Mutations in an antibody Fv against an Actinomadura SgcJ/EcaC family oxidoreductase

The Fv covered a largely helical surface of the target, an SgcJ/EcaC family oxidoreductase from Actinomadura. This surface was rich in acidic side chains and bordered by loops. No experiment stands behind the structures or binding outcomes described here; all are computed predictions.

Target sequence: MTDNETAVRDLFDQLCTAWADGDAEAFAALYADDATSISPMAFASGRDAVRDRMAGAFAGPFKGTRLHDEFHSVRFPSPTTALVTVRSVALRPGEEPASASGWLHATWVLGTDGDGWKVHAFHGCPEA

Starting Fv: VH: EVQLVESGGGLVQPKGSLKLSCAASGFDFDSYIMNWVRQAPGKGLEWVARIKNEAQDYVTYYADSVKDRFTISRDDSQSMLYLQMNNLKTEDTAMYYCVRGSFFYWGQGTSVTVSS VL: DIQMTQSPASLSASVGETVTITCRASGNIRSRLAWFQQKQGKSPQLLVYNAANLADGVPSRFSGSGSGTQYSLKINSLQPEDFGSYYCQHKYNNRHTFGGGTKLEIK

HC and LC mark the antibody's heavy and light chains, each numbered sequentially rather than by an antibody convention. Each design was compared with its parent, the best design up to that point.

1. LC R95→Q replaced a CDR-L3 arginine that made no lasting contact with the target. The predicted effect on binding was positive, and this design became the parent. The glutamine also stayed clear of the target, although LC R32 now packed against target T17. Any benefit was probably indirect, and the contacts did not establish its cause.

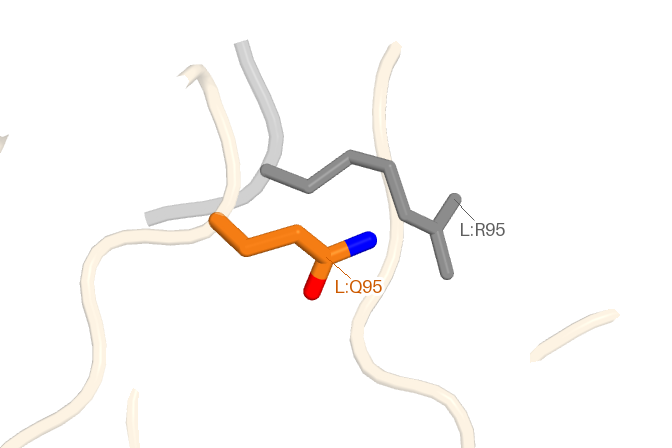
LC R95→Q, with the old side chain gray and the new one orange; target residues, blue in these close-ups, are too distant to appear. Here and below, any dashes link polar atoms that lie close in one sampled model; some don't hold up in repeat predictions, and the text doesn't count them.

2. LC N53→L changed a CDR-L2 asparagine that rested against target K118. In the model, this Fv engaged the target more tightly than the parent did, and the mutation was kept. Leucine packed against both target G116 and K118, while a backbone hydrogen bond between LC A52 and target G116 disappeared. A nonpolar side chain plausibly suited the exposed glycine and the hydrocarbon stem of the lysine.

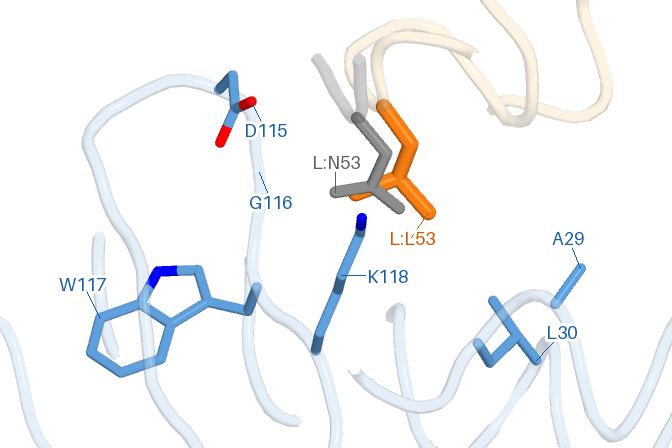
LC N53→L beside target A29, L30 and D115 through K118.

3. HC N53→P, LC R30→K and LC H96→L were introduced together. Of the original residues, only LC R30 had a steady target contact, a salt bridge to D13. The triple mutant looked like an improvement in the predictions and became the parent. LC K30 gave up the bridge and hydrogen-bonded to target Q14 through its backbone, while the proline and leucine stayed off the target. Hydrogen bonds also appeared from HC Q56 to the target F58 backbone and from LC S31 to target D10. The interface may have settled differently, but no single mutation could be credited.

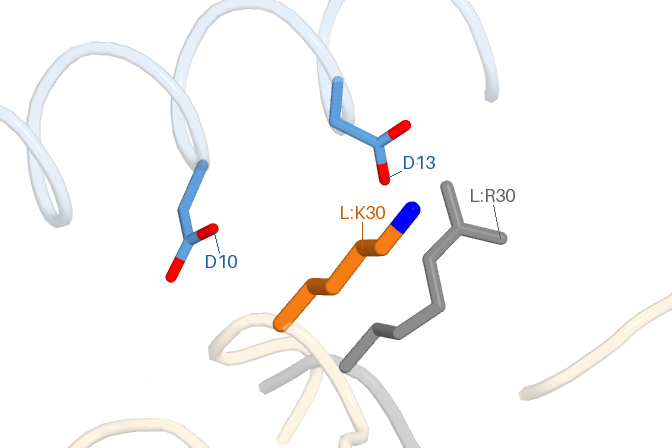
LC R30→K near target D10 and D13.

4. HC I33→G removed a CDR-H1 side chain that packed against target D23. This design was expected to bind far less avidly than the parent and was discarded. No reliable bound arrangement emerged. Glycine probably left a cavity at the interface and may also have loosened the loop.

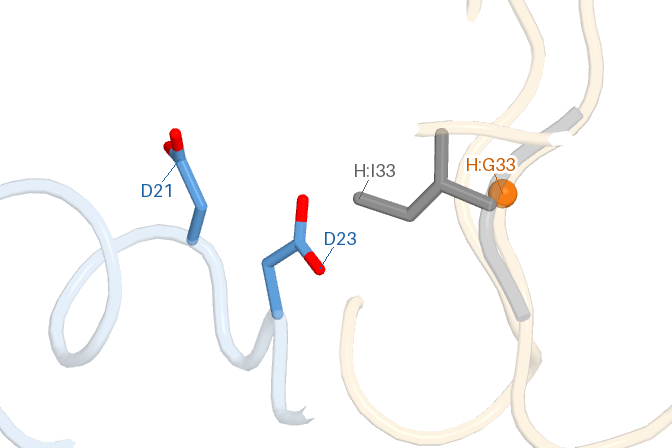
HC I33→G near target D21 and D23.

5. HC D57→Y, LC Y49→H and LC A52→D were combined. HC D57 had formed a salt bridge with target K63, LC Y49 had packed on target A29 and hydrogen-bonded to its backbone, and LC A52 had lain against target D115. The Fv was predicted to stick much less tightly, so the parent stayed. The new tyrosine merely packed against K63, and the histidine kept the A29 packing without the hydrogen bond. The new aspartate met target G116 through packing and a backbone hydrogen bond. Losing the salt bridge and the tyrosine's hydrogen bond could explain the decline, though the mutations were not separated.

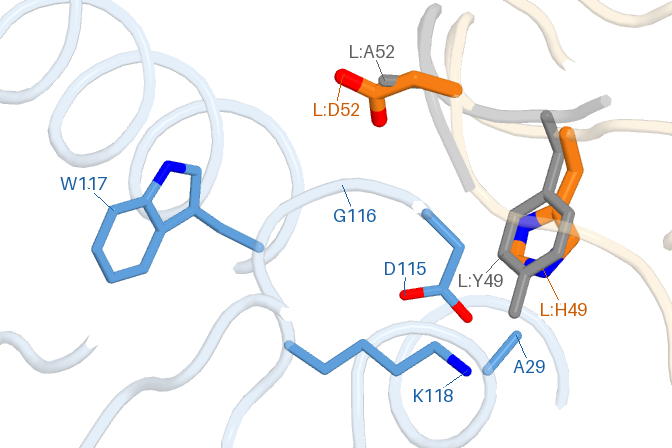
LC Y49→H and LC A52→D with target A29 and D115 through K118.

6. HC D28→N, HC R100→N and HC S102→G altered CDR-H1 and CDR-H3. HC D28 had only grazed target R51, whereas HC R100 formed a salt bridge with target E25. HC S102 had packed and hydrogen-bonded against E25 and also bonded to the target A26 backbone. The computed effect on binding was negative, and the design was dropped. HC N28 made no steady contact, HC N100 offered E25 only a neutral hydrogen bond, and HC G102 retained just the backbone bond to E25. A weaker hold around this glutamate was a likely, though unisolated, cause.

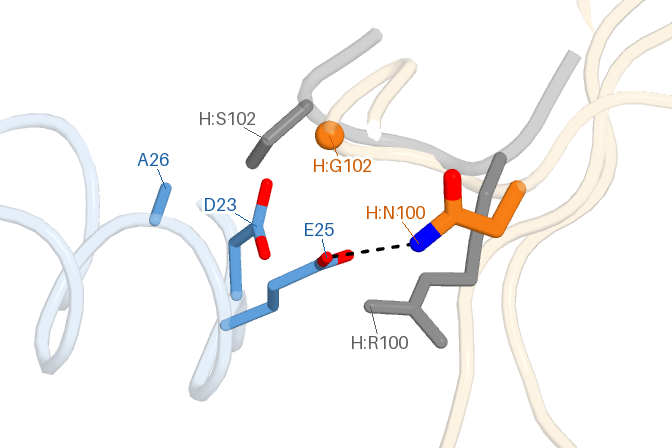
HC R100→N and HC S102→G near target D23, E25 and A26.

7. HC G101→I put a branched side chain on a CDR-H3 residue that had only brushed target E25. The mutant was predicted to engage the target far less tightly than the parent and was set aside. It could not be placed on the target with confidence. Isoleucine may have crowded the site or disfavored a backbone conformation needed by its neighbors, HC R100 and S102.

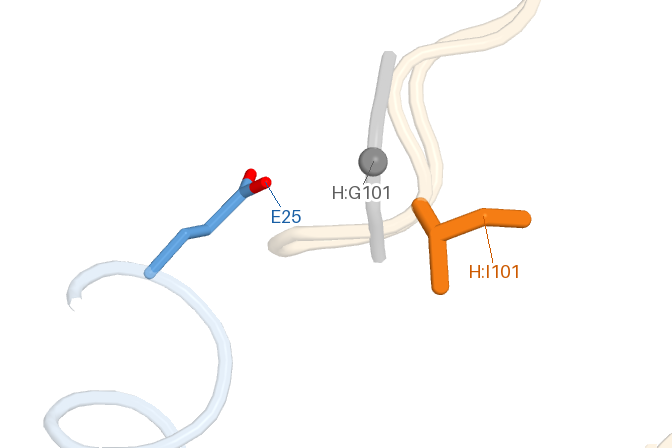
HC G101→I, laid onto the parent's pose, near target E25.

8. LC S31→D replaced a serine that packed and hydrogen-bonded against target D10 and bonded through its backbone to target Q14. For predicted binding, the change looked about even, and the parent was retained. The aspartate lost those contacts and sat close to the like charge of D10. The contacts did not explain this tolerance, although solvent may have screened the repulsion.

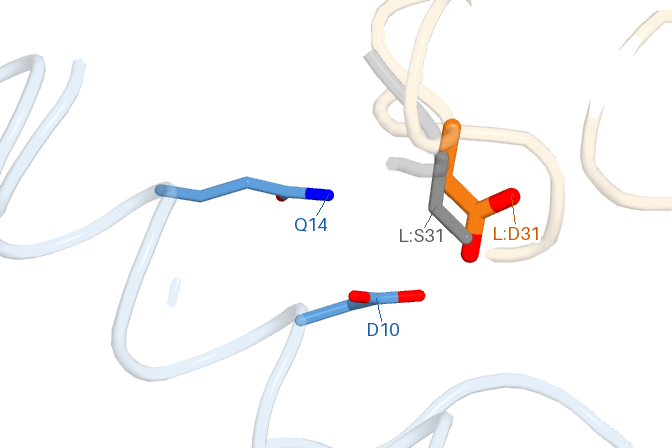
LC S31→D with target D10 and Q14.

9. LC A52→E lengthened and charged the residue lying against target D115. This design was expected to bind about as avidly as the parent and was not adopted. Glutamate barely reached target D115 and G116, while LC L54 took up packing on D115 and LC S31 lost its hydrogen bonds. The position apparently had room for an acid, which hinted that LC A52→D was not the main liability in design 5.

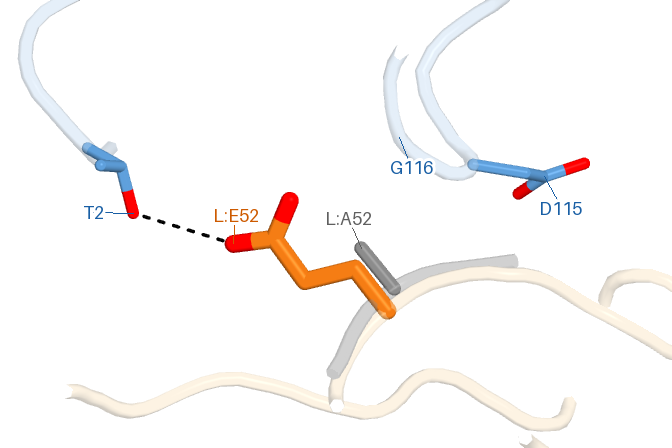
LC A52→E near target T2, D115 and G116.

10. HC Q56→N shortened a CDR-H2 side chain that packed on target G22 and hydrogen-bonded to the target F58 backbone. In the calculations, this made the Fv stick less tightly, and the parent stood. Asparagine only skimmed target D21 and G22, and HC K52 lost its packing and salt bridge with D21. The same amide on a shorter stem seemed unable to reach F58, with consequences for the rest of the loop.

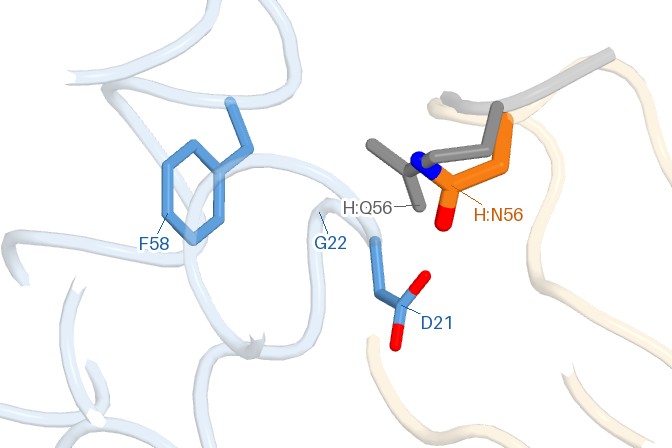
HC Q56→N with target D21, G22 and F58.

11. HC R100→D reversed the charge of the residue that formed a salt bridge with target E25. The predicted effect on binding was strongly negative, and the mutation was rejected. The model gave no dependable complex. Aspartate presumably replaced attraction with repulsion, consistent with the milder decline of design 6, which had neutral asparagine here among its changes.

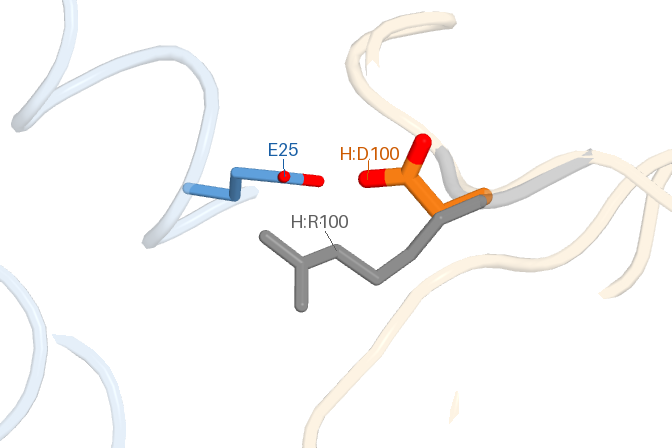
HC R100→D, laid onto the parent's pose, near target E25.

12. HC K52→R exchanged a lysine that packed against target D21 and formed a salt bridge with it. The modelled Fv engaged the target less tightly than the parent did and was not carried forward. Arginine preserved the bridge and added a hydrogen bond to the D21 backbone, but HC Q56 lost its contacts with target G22 and F58. The bulkier guanidinium group may have displaced that neighbor, so conserving charge was apparently not enough.

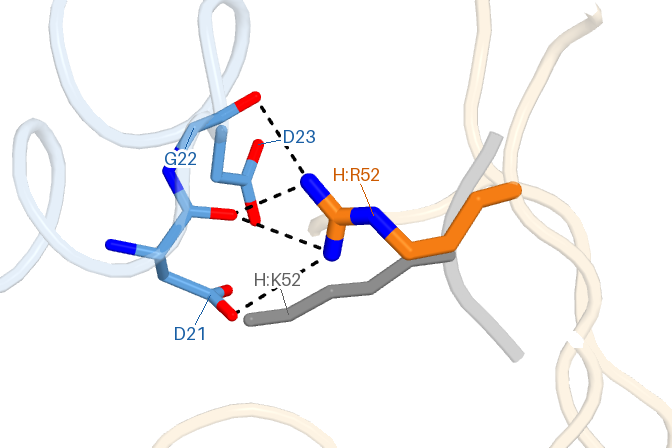
HC K52→R beside target D21, G22 and D23.

13. HC F104→Y, LC K30→D and LC D56→N were made together. HC F104 had packed on target A29, LC K30 had bonded through its backbone to target Q14, and LC D56 had formed a salt bridge with target R47. The combination looked like a large step backward in predicted binding and was abandoned. No trustworthy binding geometry was found. An added hydroxyl near A29, a new acid near target D10 and D13, or the forfeited salt bridge could each have contributed.

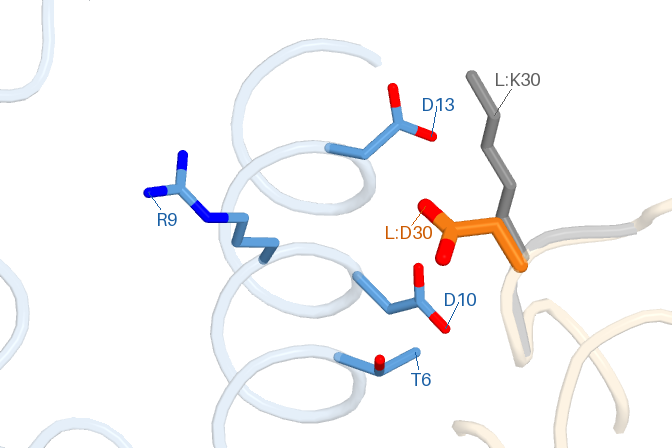
LC K30→D, laid onto the parent's pose, near target T6, R9, D10 and D13.

14. LC N94→R replaced a CDR-L3 asparagine that hydrogen-bonded to target D21. This Fv was expected to bind about as avidly as the parent, which remained in place. Arginine found no steady partner, and the salt bridge between HC R50 and target D23 was lost. A positive charge near an acid thus did not guarantee pairing, and the contacts left the unchanged outcome unexplained.

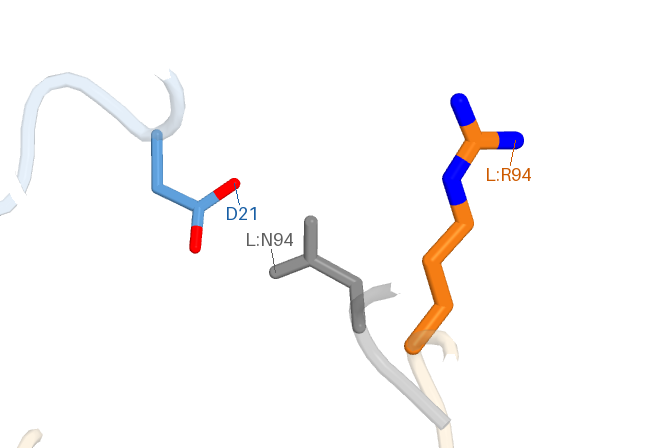
LC N94→R near target D21.

Design 3 was the best overall, carrying HC N53→P with LC R30→K, N53→L, R95→Q and H96→L. Its modelled interface was confident, and its predicted binding was far better than that of the starting Fv.

Final Fv: VH: EVQLVESGGGLVQPKGSLKLSCAASGFDFDSYIMNWVRQAPGKGLEWVARIKPEAQDYVTYYADSVKDRFTISRDDSQSMLYLQMNNLKTEDTAMYYCVRGSFFYWGQGTSVTVSS VL: DIQMTQSPASLSASVGETVTITCRASGNIKSRLAWFQQKQGKSPQLLVYNAALLADGVPSRFSGSGSGTQYSLKINSLQPEDFGSYYCQHKYNNQLTFGGGTKLEIK

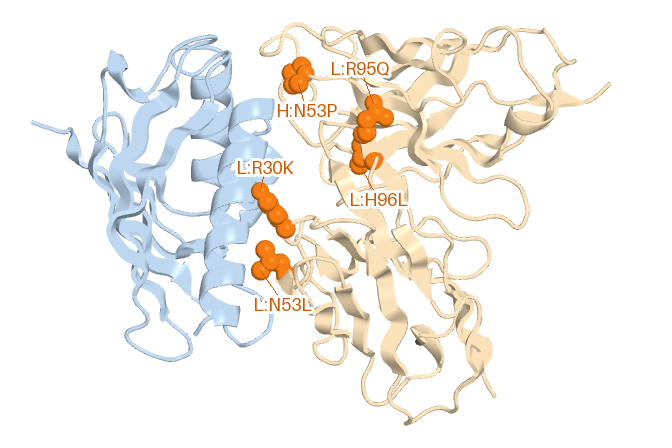
The final complex, with the target pale blue, the Fv pale orange and the side chains that differ from the start as orange spheres.

The predictions favored a binder organized around target D21, D23 and E25. They supported a positive charge at HC 100 for E25, lysine rather than arginine at HC 52 for D21, and isoleucine at HC 33 against D23. Glycine suited HC 101, glutamine gave HC 56 the reach for the F58 backbone, and leucine at LC 53 covered target G116 and K118.

The best design also paired HC D57 with target K63 and LC D56 with target R47, set HC F104 and LC Y49 against target A29, and placed HC S102 at target E25 and A26. These were altered only in combinations, so their individual worth remained uncertain. LC 31, 52 and 94 accepted the charged residues tried without predicted gain. The changes to avoid, by these predictions, were an acid at HC 100, bulk at HC 101, loss of the HC 33 side chain, and even the conservative swaps tried at HC 52 and 56.